Client: How does a nanobody grip a patch of helix, strand and loop where acidic side chains mingle with an arginine, a histidine and a few small nonpolar groups? My target is a bacterial DUF1801 domain-containing protein.

Target: METAAAFIDEKIRSLDDWRGVTLARMRQLIHEAEPEIVEEVKWRGTPVFSRGGIVCTGETYKSVIKLTLAKGAALPDPASLFNSSLEGNVRRAIDLHEGEKIDEAAVALNLAKKPKSR

Starting nanobody: QVQLQESGGGLVQAGDSLRLSCTTSGSILSIYSMGWFRQAPGEEREFGASINRDGLTFYADSVKGRFTISRDNAKNTVYLQMNSLKAEDTAVYYCAASKHYGSLRESTADYWGQGTQVTVSS

In silico complex, binder last:
């Protein structure tokens, strides 16, 4: 059985464009923000990052990489990173497009918010 | 089968430095996370430090700022530079490898070395 890490490796490699680079960098930021994060693959191919429940997911679309924070609506988001899934009560997302620079410090801050309240 | 061999342990005095090495039997550093656990007498084995295949490093709070993990992929070797050693650092140090991407966890380690003793006298 292939590990979730190996599956995500292959997904990143198979995206031979800006989306692969972007997804790889998001993966690194997630692990830096939450060292105890666990990788899973759900819904037949979606990278999922969990710590006692889903923390975030990284979805790949034709022209977008979407990072969804499962409890994003409860985060203050001072850098206004959330630009998608804005109408829901729980989730918020960051849609990244080709040519956009990632505000990595702001992403790390949003990912680190209350991930250690156990 | 991957084999891990630790070296560099020994007896030192508090305040000294020591460098541990872990050599792998094959070119695995590009696909495995590598790291160090330690076990003091009468204690459970605890995480020390790890470096994943992309070079991300993780440290236990008890060693941050004093220990540095690094690697040399060409030599199939991971290093643990231990500075400002304390008596509390006395333990058997084990090298471990895992296919998981993140910080190394004991429960998911695929391979272990036999351990090398580090003794820090006060």
């Amino acid at each position: 059985m292939e590990t979730a890490a190996a599956f995500i490796d292959e997904k990143i490699r198979s995206l031979d464009d800006w989306r692969g680079v972007t997804l790889a960098r998001m993966r690194q930021l997630i692990h830096e923000a939450e060292p105890e994060i666990v990788e899973e693959v759900k819904w037949r191919g979606t990278p999922v990052f969990s710590r006692g429940g889903i923390v975030c997911t990284g979805e790949t679309y034709k022209s977008v990489i979407k990072l969804t924070l499962a409890k994003g609506a409860a985060l203050p988001d001072p850098a206004s990173l959330f630009n998608s899934s804005l109408e829901g009560n729980v989730r918020r997302a960051i849609d990244l497009h080709e040519g956009e620079k990632i505000d990595e410090a702001a992403v790390a801050l949003n990912l680190a918010k209350k991930p250690k309240s156990r | 089968q991957v084999q891990l061999q630790e070296s560099g342990g020994g007896l030192v005095q508090a305040g000294d430095s020591l460098r541990l090495s872990c050599t792998t039997s094959g070119s695995i550093l590009s696909i495995y996370s590598m790291g160090w656990f330690r076990q003091a007498p009468g204690e459970e084995r605890e995480f020390g430090a790890s470096i994943n295949r992309d070079g991300l490093t993780f440290y236990a709070d008890s060693v941050k700022g004093r220990f540095t993990i690094s690697r040399d992929n060409a030599k199939n070797t991971v290093y643990l530079q231990m500075n400002s050693l304390k008596a509390e650092d006395t333990a058997v140090y084990y090298c471990a490898a895992s296919k998981h991407y993140g910080s190394l966890r004991e429960s998911t380690a695929d391979y272990w070395g036999q351990g090398t003793q580090v003794t820090v006298s006060s």

Consultant: It has to reconcile charge with packing. Every structure and binding effect we discuss is a computational prediction, not a measurement. Numbering runs sequentially along each chain, and swaps are made in the parent sequence, the best nanobody so far.

Client: What happens in the first trial, Leu56Arg in CDR2 with Gly102Thr in CDR3?

Consultant: Computed binding goes down. Leu56 rests against target Gln28 and Glu32, while Gly102 grazes target His31. The variant has no reliable pose, so its contacts are unknown and neither swap can be singled out.

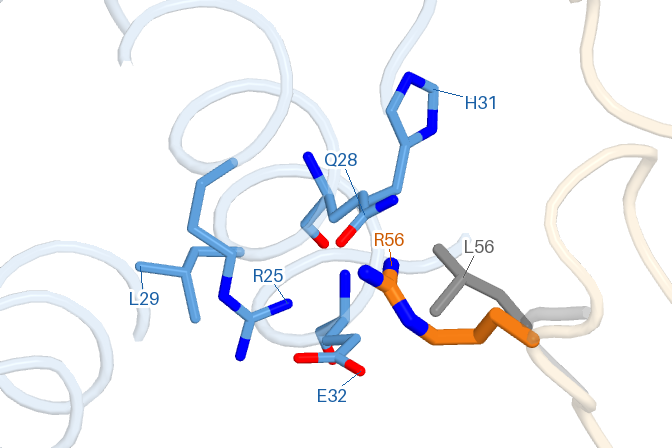
Leu56Arg overlaid on the parent pose, with the old side chain gray, the new one orange, and target residues including Gln28 and Glu32 blue. Here and below, any dashes link polar atoms that lie close in one sampled model; a bond that most other predictions lack is treated as absent in the text.

Client: And Arg53Gly with Leu56Ile, both in CDR2?

Consultant: The pair is predicted to weaken binding. Glycine cannot keep Arg53's salt bridge to target Asp9, and isoleucine branches differently from leucine. Either could matter, but the new arrangement is uncertain.

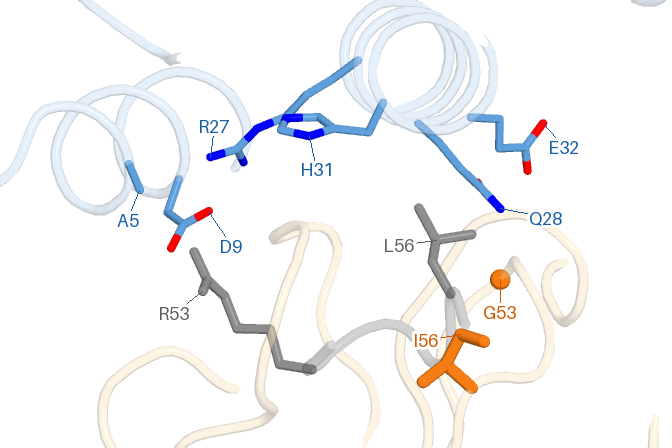
Arg53Gly and Leu56Ile with target Asp9, Arg27, Gln28 and Glu32.

Client: What about His100Lys and Glu106Ala in CDR3?

Consultant: That variant is inferior by the score. It cannot be placed confidently, and the old contacts explain little: His100 only brushes target Ala5, and Glu106 has no steady partner.

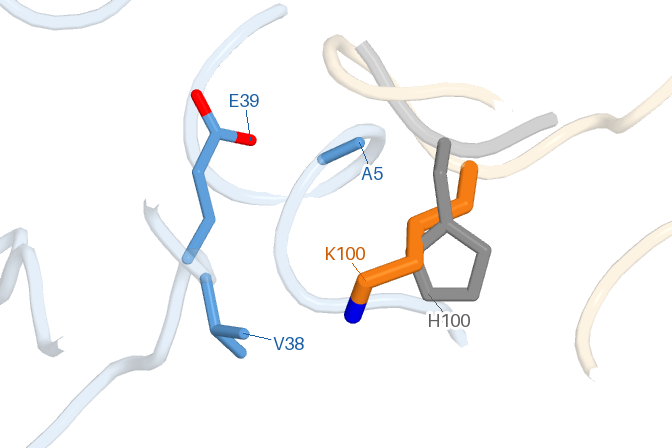
His100Lys on the parent pose, near target Ala5, Val38 and Glu39.

Client: Staying in CDR3, how do Tyr101Met and Arg105Glu fare?

Consultant: The modelled interaction gets weaker. Tyr101 lies against target Arg27, His31 and Glu39, while Arg105 skims Glu36, Ile37 and Val38. No clear pose emerges, but losing the ring or bringing an acid near Glu36 could be costly.

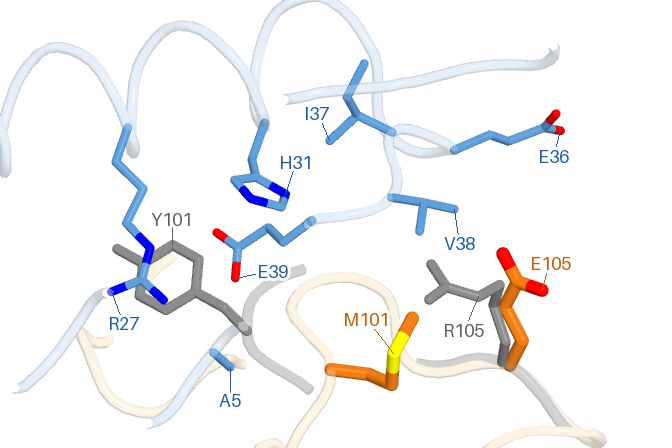
Tyr101Met and Arg105Glu on the parent pose, with target Arg27, His31, Glu36 and Glu39.

Client: Suppose Arg53Lys comes with Gly102Gln?

Consultant: It is predicted to bind more weakly, with no dependable pose. Lysine keeps the charge but may meet target Asp9 less well, and glutamine may crowd target His31.

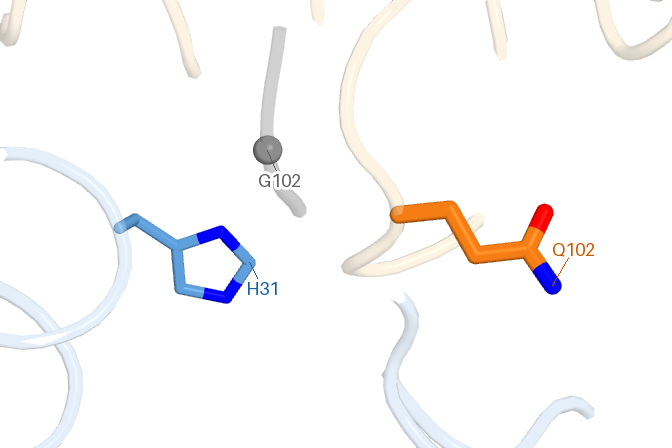
Gly102Gln on the parent pose, beside target His31.

Client: What does Arg53Ala do alone?

Consultant: Computed binding goes down. Although the variant's placement is unresolved, this suggests that Arg53's bridge to target Asp9 is useful here, despite the like charge of target Arg27 nearby.

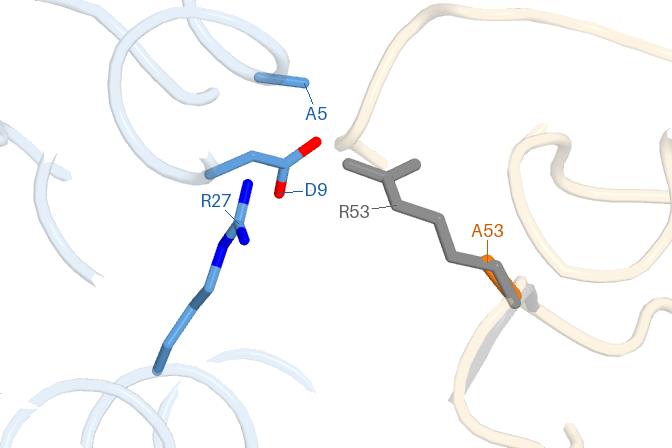
Arg53Ala on the parent pose, with target Ala5, Asp9 and Arg27.

Client: And Arg53Ile with Glu106Ala?

Consultant: By the score it is inferior, and its pose is unclear. Isoleucine offers bulk but no charge for target Asp9, a plausible cost, though Glu106Ala may contribute.

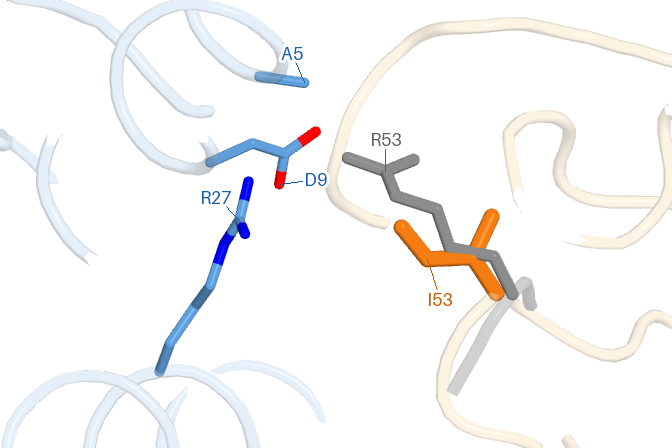
Arg53Ile on the parent pose, near target Ala5, Asp9 and Arg27.

Client: How about Phe58Tyr in CDR2 with Tyr101Arg?

Consultant: Together they are predicted to weaken binding. Phe58, which sits against target His31 and Pro35, gains a hydroxyl, while position 101 trades its ring for a positive charge near target Arg27. Without a trustworthy pose, repulsion is only a guess.

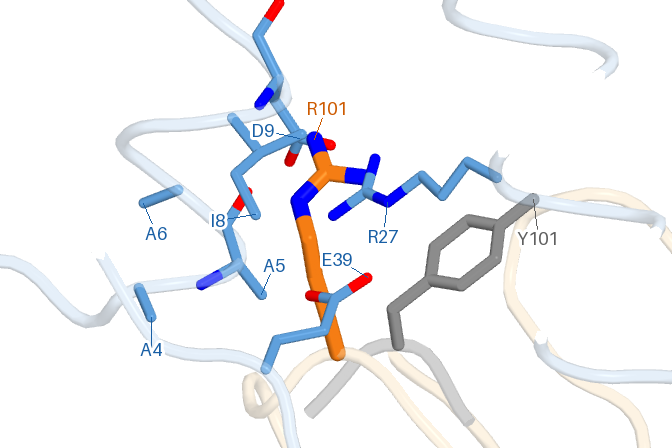
Tyr101Arg on the parent pose, with target Asp9, Arg27 and Glu39.

Client: What comes of Leu56Met with Gly102Ser?

Consultant: The modelled interaction gets weaker, and the new contacts are undetermined. Flexible methionine may fit target Gln28 and Glu32 less well, or serine may lack room by His31. The starting design remains the parent sequence.

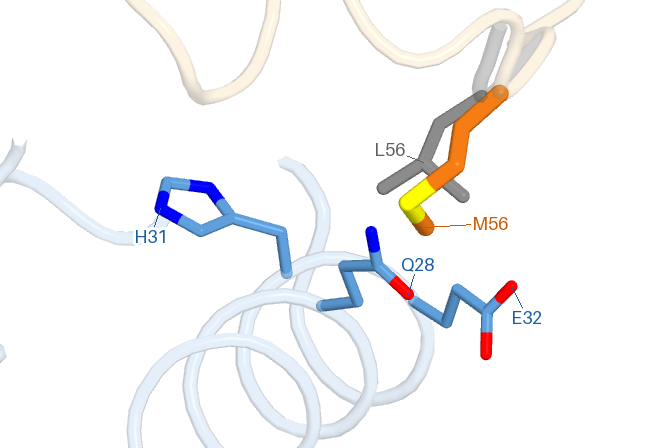
Leu56Met on the parent pose, with target Gln28, His31 and Glu32.

Client: And Ser30Asn in CDR1 with Ser103Lys in CDR3?

Consultant: Computed binding goes up. Ser103 only grazes target Pro35, whereas Lys103 packs against it and forms a salt bridge with Glu36. Lysine's hydrocarbon stem and charged tip seem suited to this loop. Position 30 has no steady contact before or after, but the trial does not separate the swaps. Both enter the parent sequence.

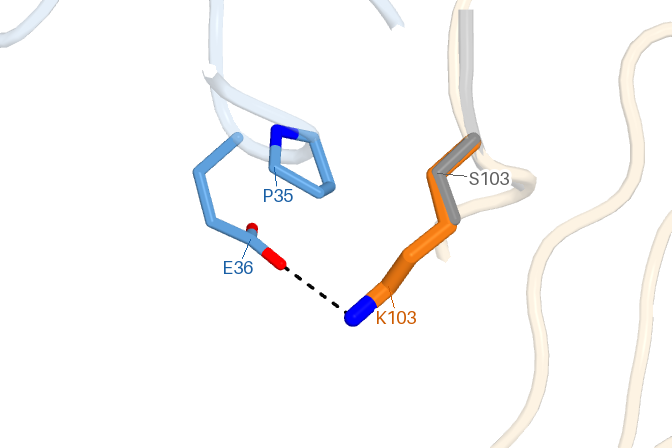
Ser103Lys with target Pro35 and Glu36.

Client: On that background, what does Leu56Asp do?

Consultant: It is predicted to bind far more weakly, with no credible pose. A short acid replaces the nonpolar group lying on target Gln28 and Glu32, probably sacrificing packing and repelling the glutamate.

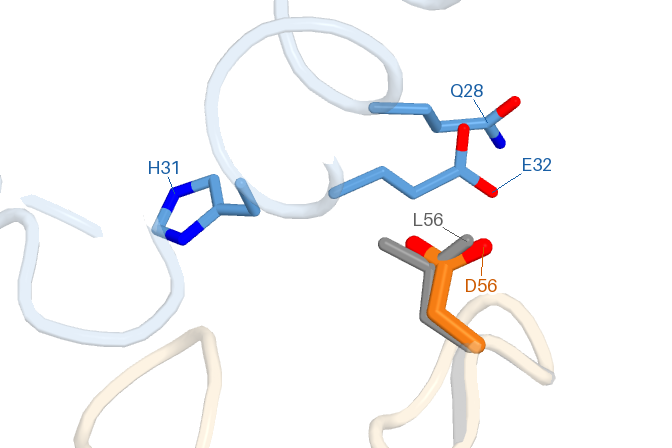
Leu56Asp on the parent pose, beside target Gln28, His31 and Glu32.

Client: And Gly102Pro?

Consultant: Computed binding goes down sharply. Glycine's faint contact with target His31 hardly explains that, and proline's placement is uncertain. The loop may need glycine's small size or backbone freedom.

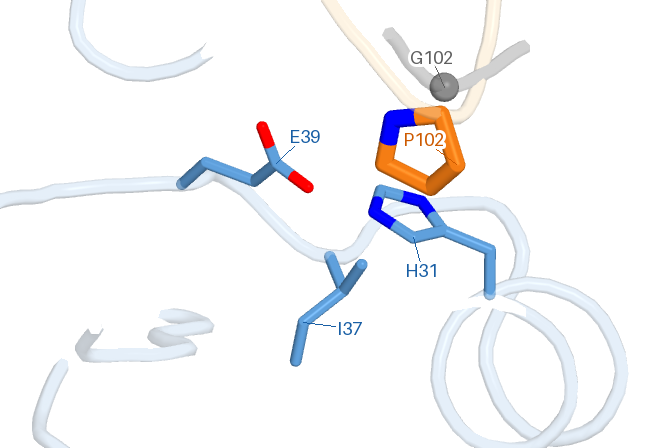
Gly102Pro on the parent pose, with target His31, Ile37 and Glu39.

Client: What about Lys99Met and Tyr101Glu in CDR3?

Consultant: The result is far inferior by the score. In the parent sequence, Lys99 leans on target Thr3. The variant has no settled pose, but exchanging Tyr101's ring for an acid near target Glu39 could hurt, as could disturbing the Thr3 contact.

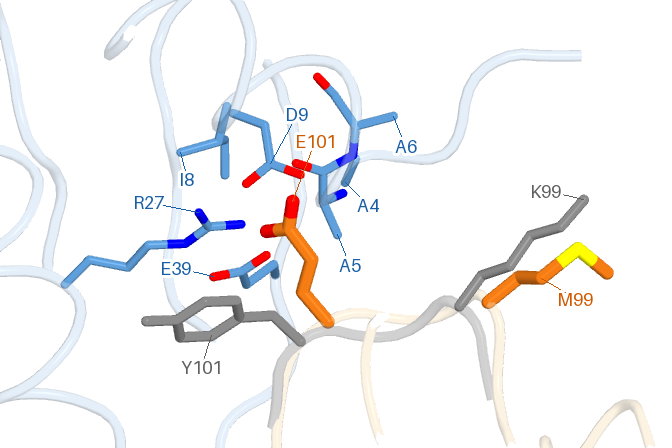
Lys99Met and Tyr101Glu on the parent pose, with target Ala5, Arg27 and Glu39.

Client: How does Met34Val in CDR1 do with His100Gln?

Consultant: This pair is predicted to strengthen binding and is carried forward. The contacts do not say why: neither residue at 34 steadily touches the target, Gln100 brushes target Ala5 just as histidine does, and Lys99 loses its packing on Thr3.

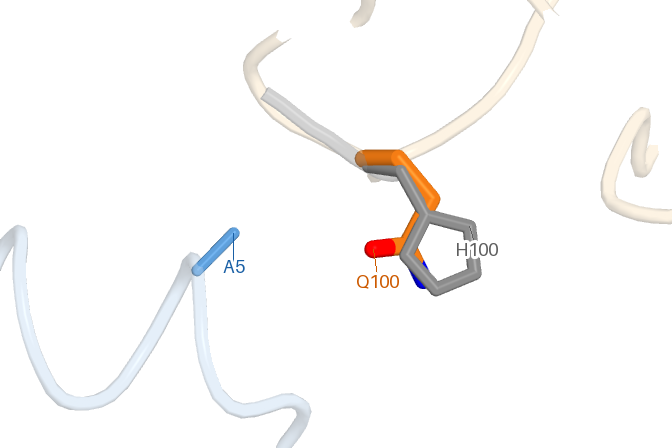
His100Gln beside target Ala5.

Client: And Arg53Lys with Phe58Arg?

Consultant: The modelled interaction gets much weaker, leaving no reliable pose. The aromatic ring against target His31 and Pro35 is gone, and the partner for target Asp9 is altered. Either change may be responsible.

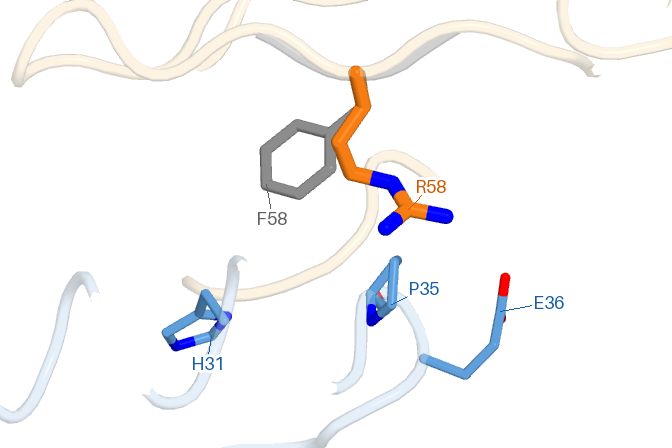
Phe58Arg on the parent pose, with target His31, Pro35 and Glu36.

Client: What does Tyr32Trp do in CDR1?

Consultant: It is predicted to bind far more tightly, and joins the parent sequence. Tyr32 has no steady contact, but Trp32 packs against target Ala5, Ala6 and Asp9. The larger ring probably reaches helix surface left accessible by the small alanines. Meanwhile, Arg53 loses both its bridge to Asp9 and its proximity to target Arg27, and Phe58 leaves Pro35.

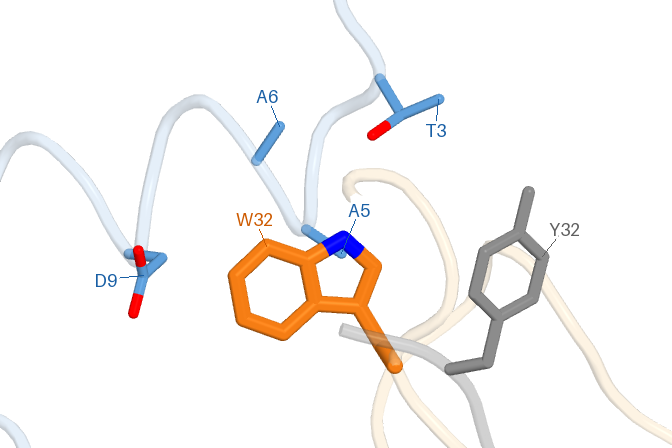
Tyr32Trp with target Thr3, Ala5, Ala6 and Asp9.

Client: Which design is best overall?

Consultant: The one carrying Ser30Asn, Tyr32Trp, Met34Val, His100Gln and Ser103Lys. It is far superior to the start by the score, and its interface is predicted with moderate confidence.

Final nanobody: QVQLQESGGGLVQAGDSLRLSCTTSGSILNIWSVGWFRQAPGEEREFGASINRDGLTFYADSVKGRFTISRDNAKNTVYLQMNSLKAEDTAVYYCAASKQYGKLRESTADYWGQGTQVTVSS

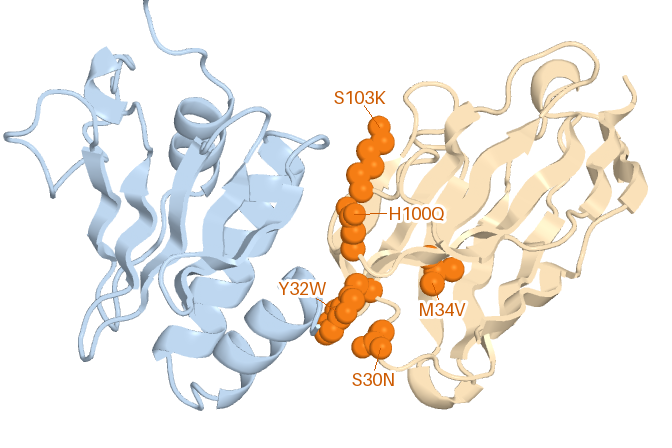
The final complex, with the target pale blue, the binder pale orange, and side chains that differ from the start as orange spheres.

Client: So what does this target want from a binder?

Consultant: The predictions favor aromatic and nonpolar packing, mostly on its helices: binder Trp32 on target Ala5, Ala6 and Asp9, Leu56 on Gln28 and Glu32, Phe58 on His31, and Tyr101 on Arg27, His31 and Glu39. Binder Asp54 adds a hydrogen bond to Gln28.

Long basic side chains appear to suit the target's loop. In the final model, binder Lys103 rests on Pro35, though its salt bridge is no longer evident, while Arg105 packs against Glu36 and hydrogen-bonds to the backbone of Glu36 and Ile37.

The predictions argue against aspartate at binder position 56 and proline at 102, where glycine is preferred. They also discourage removing the rings at 58 and 101, although that evidence comes from paired swaps. Arginine is favored at 53 while it bridges to target Asp9, but its value alongside Trp32 is untested.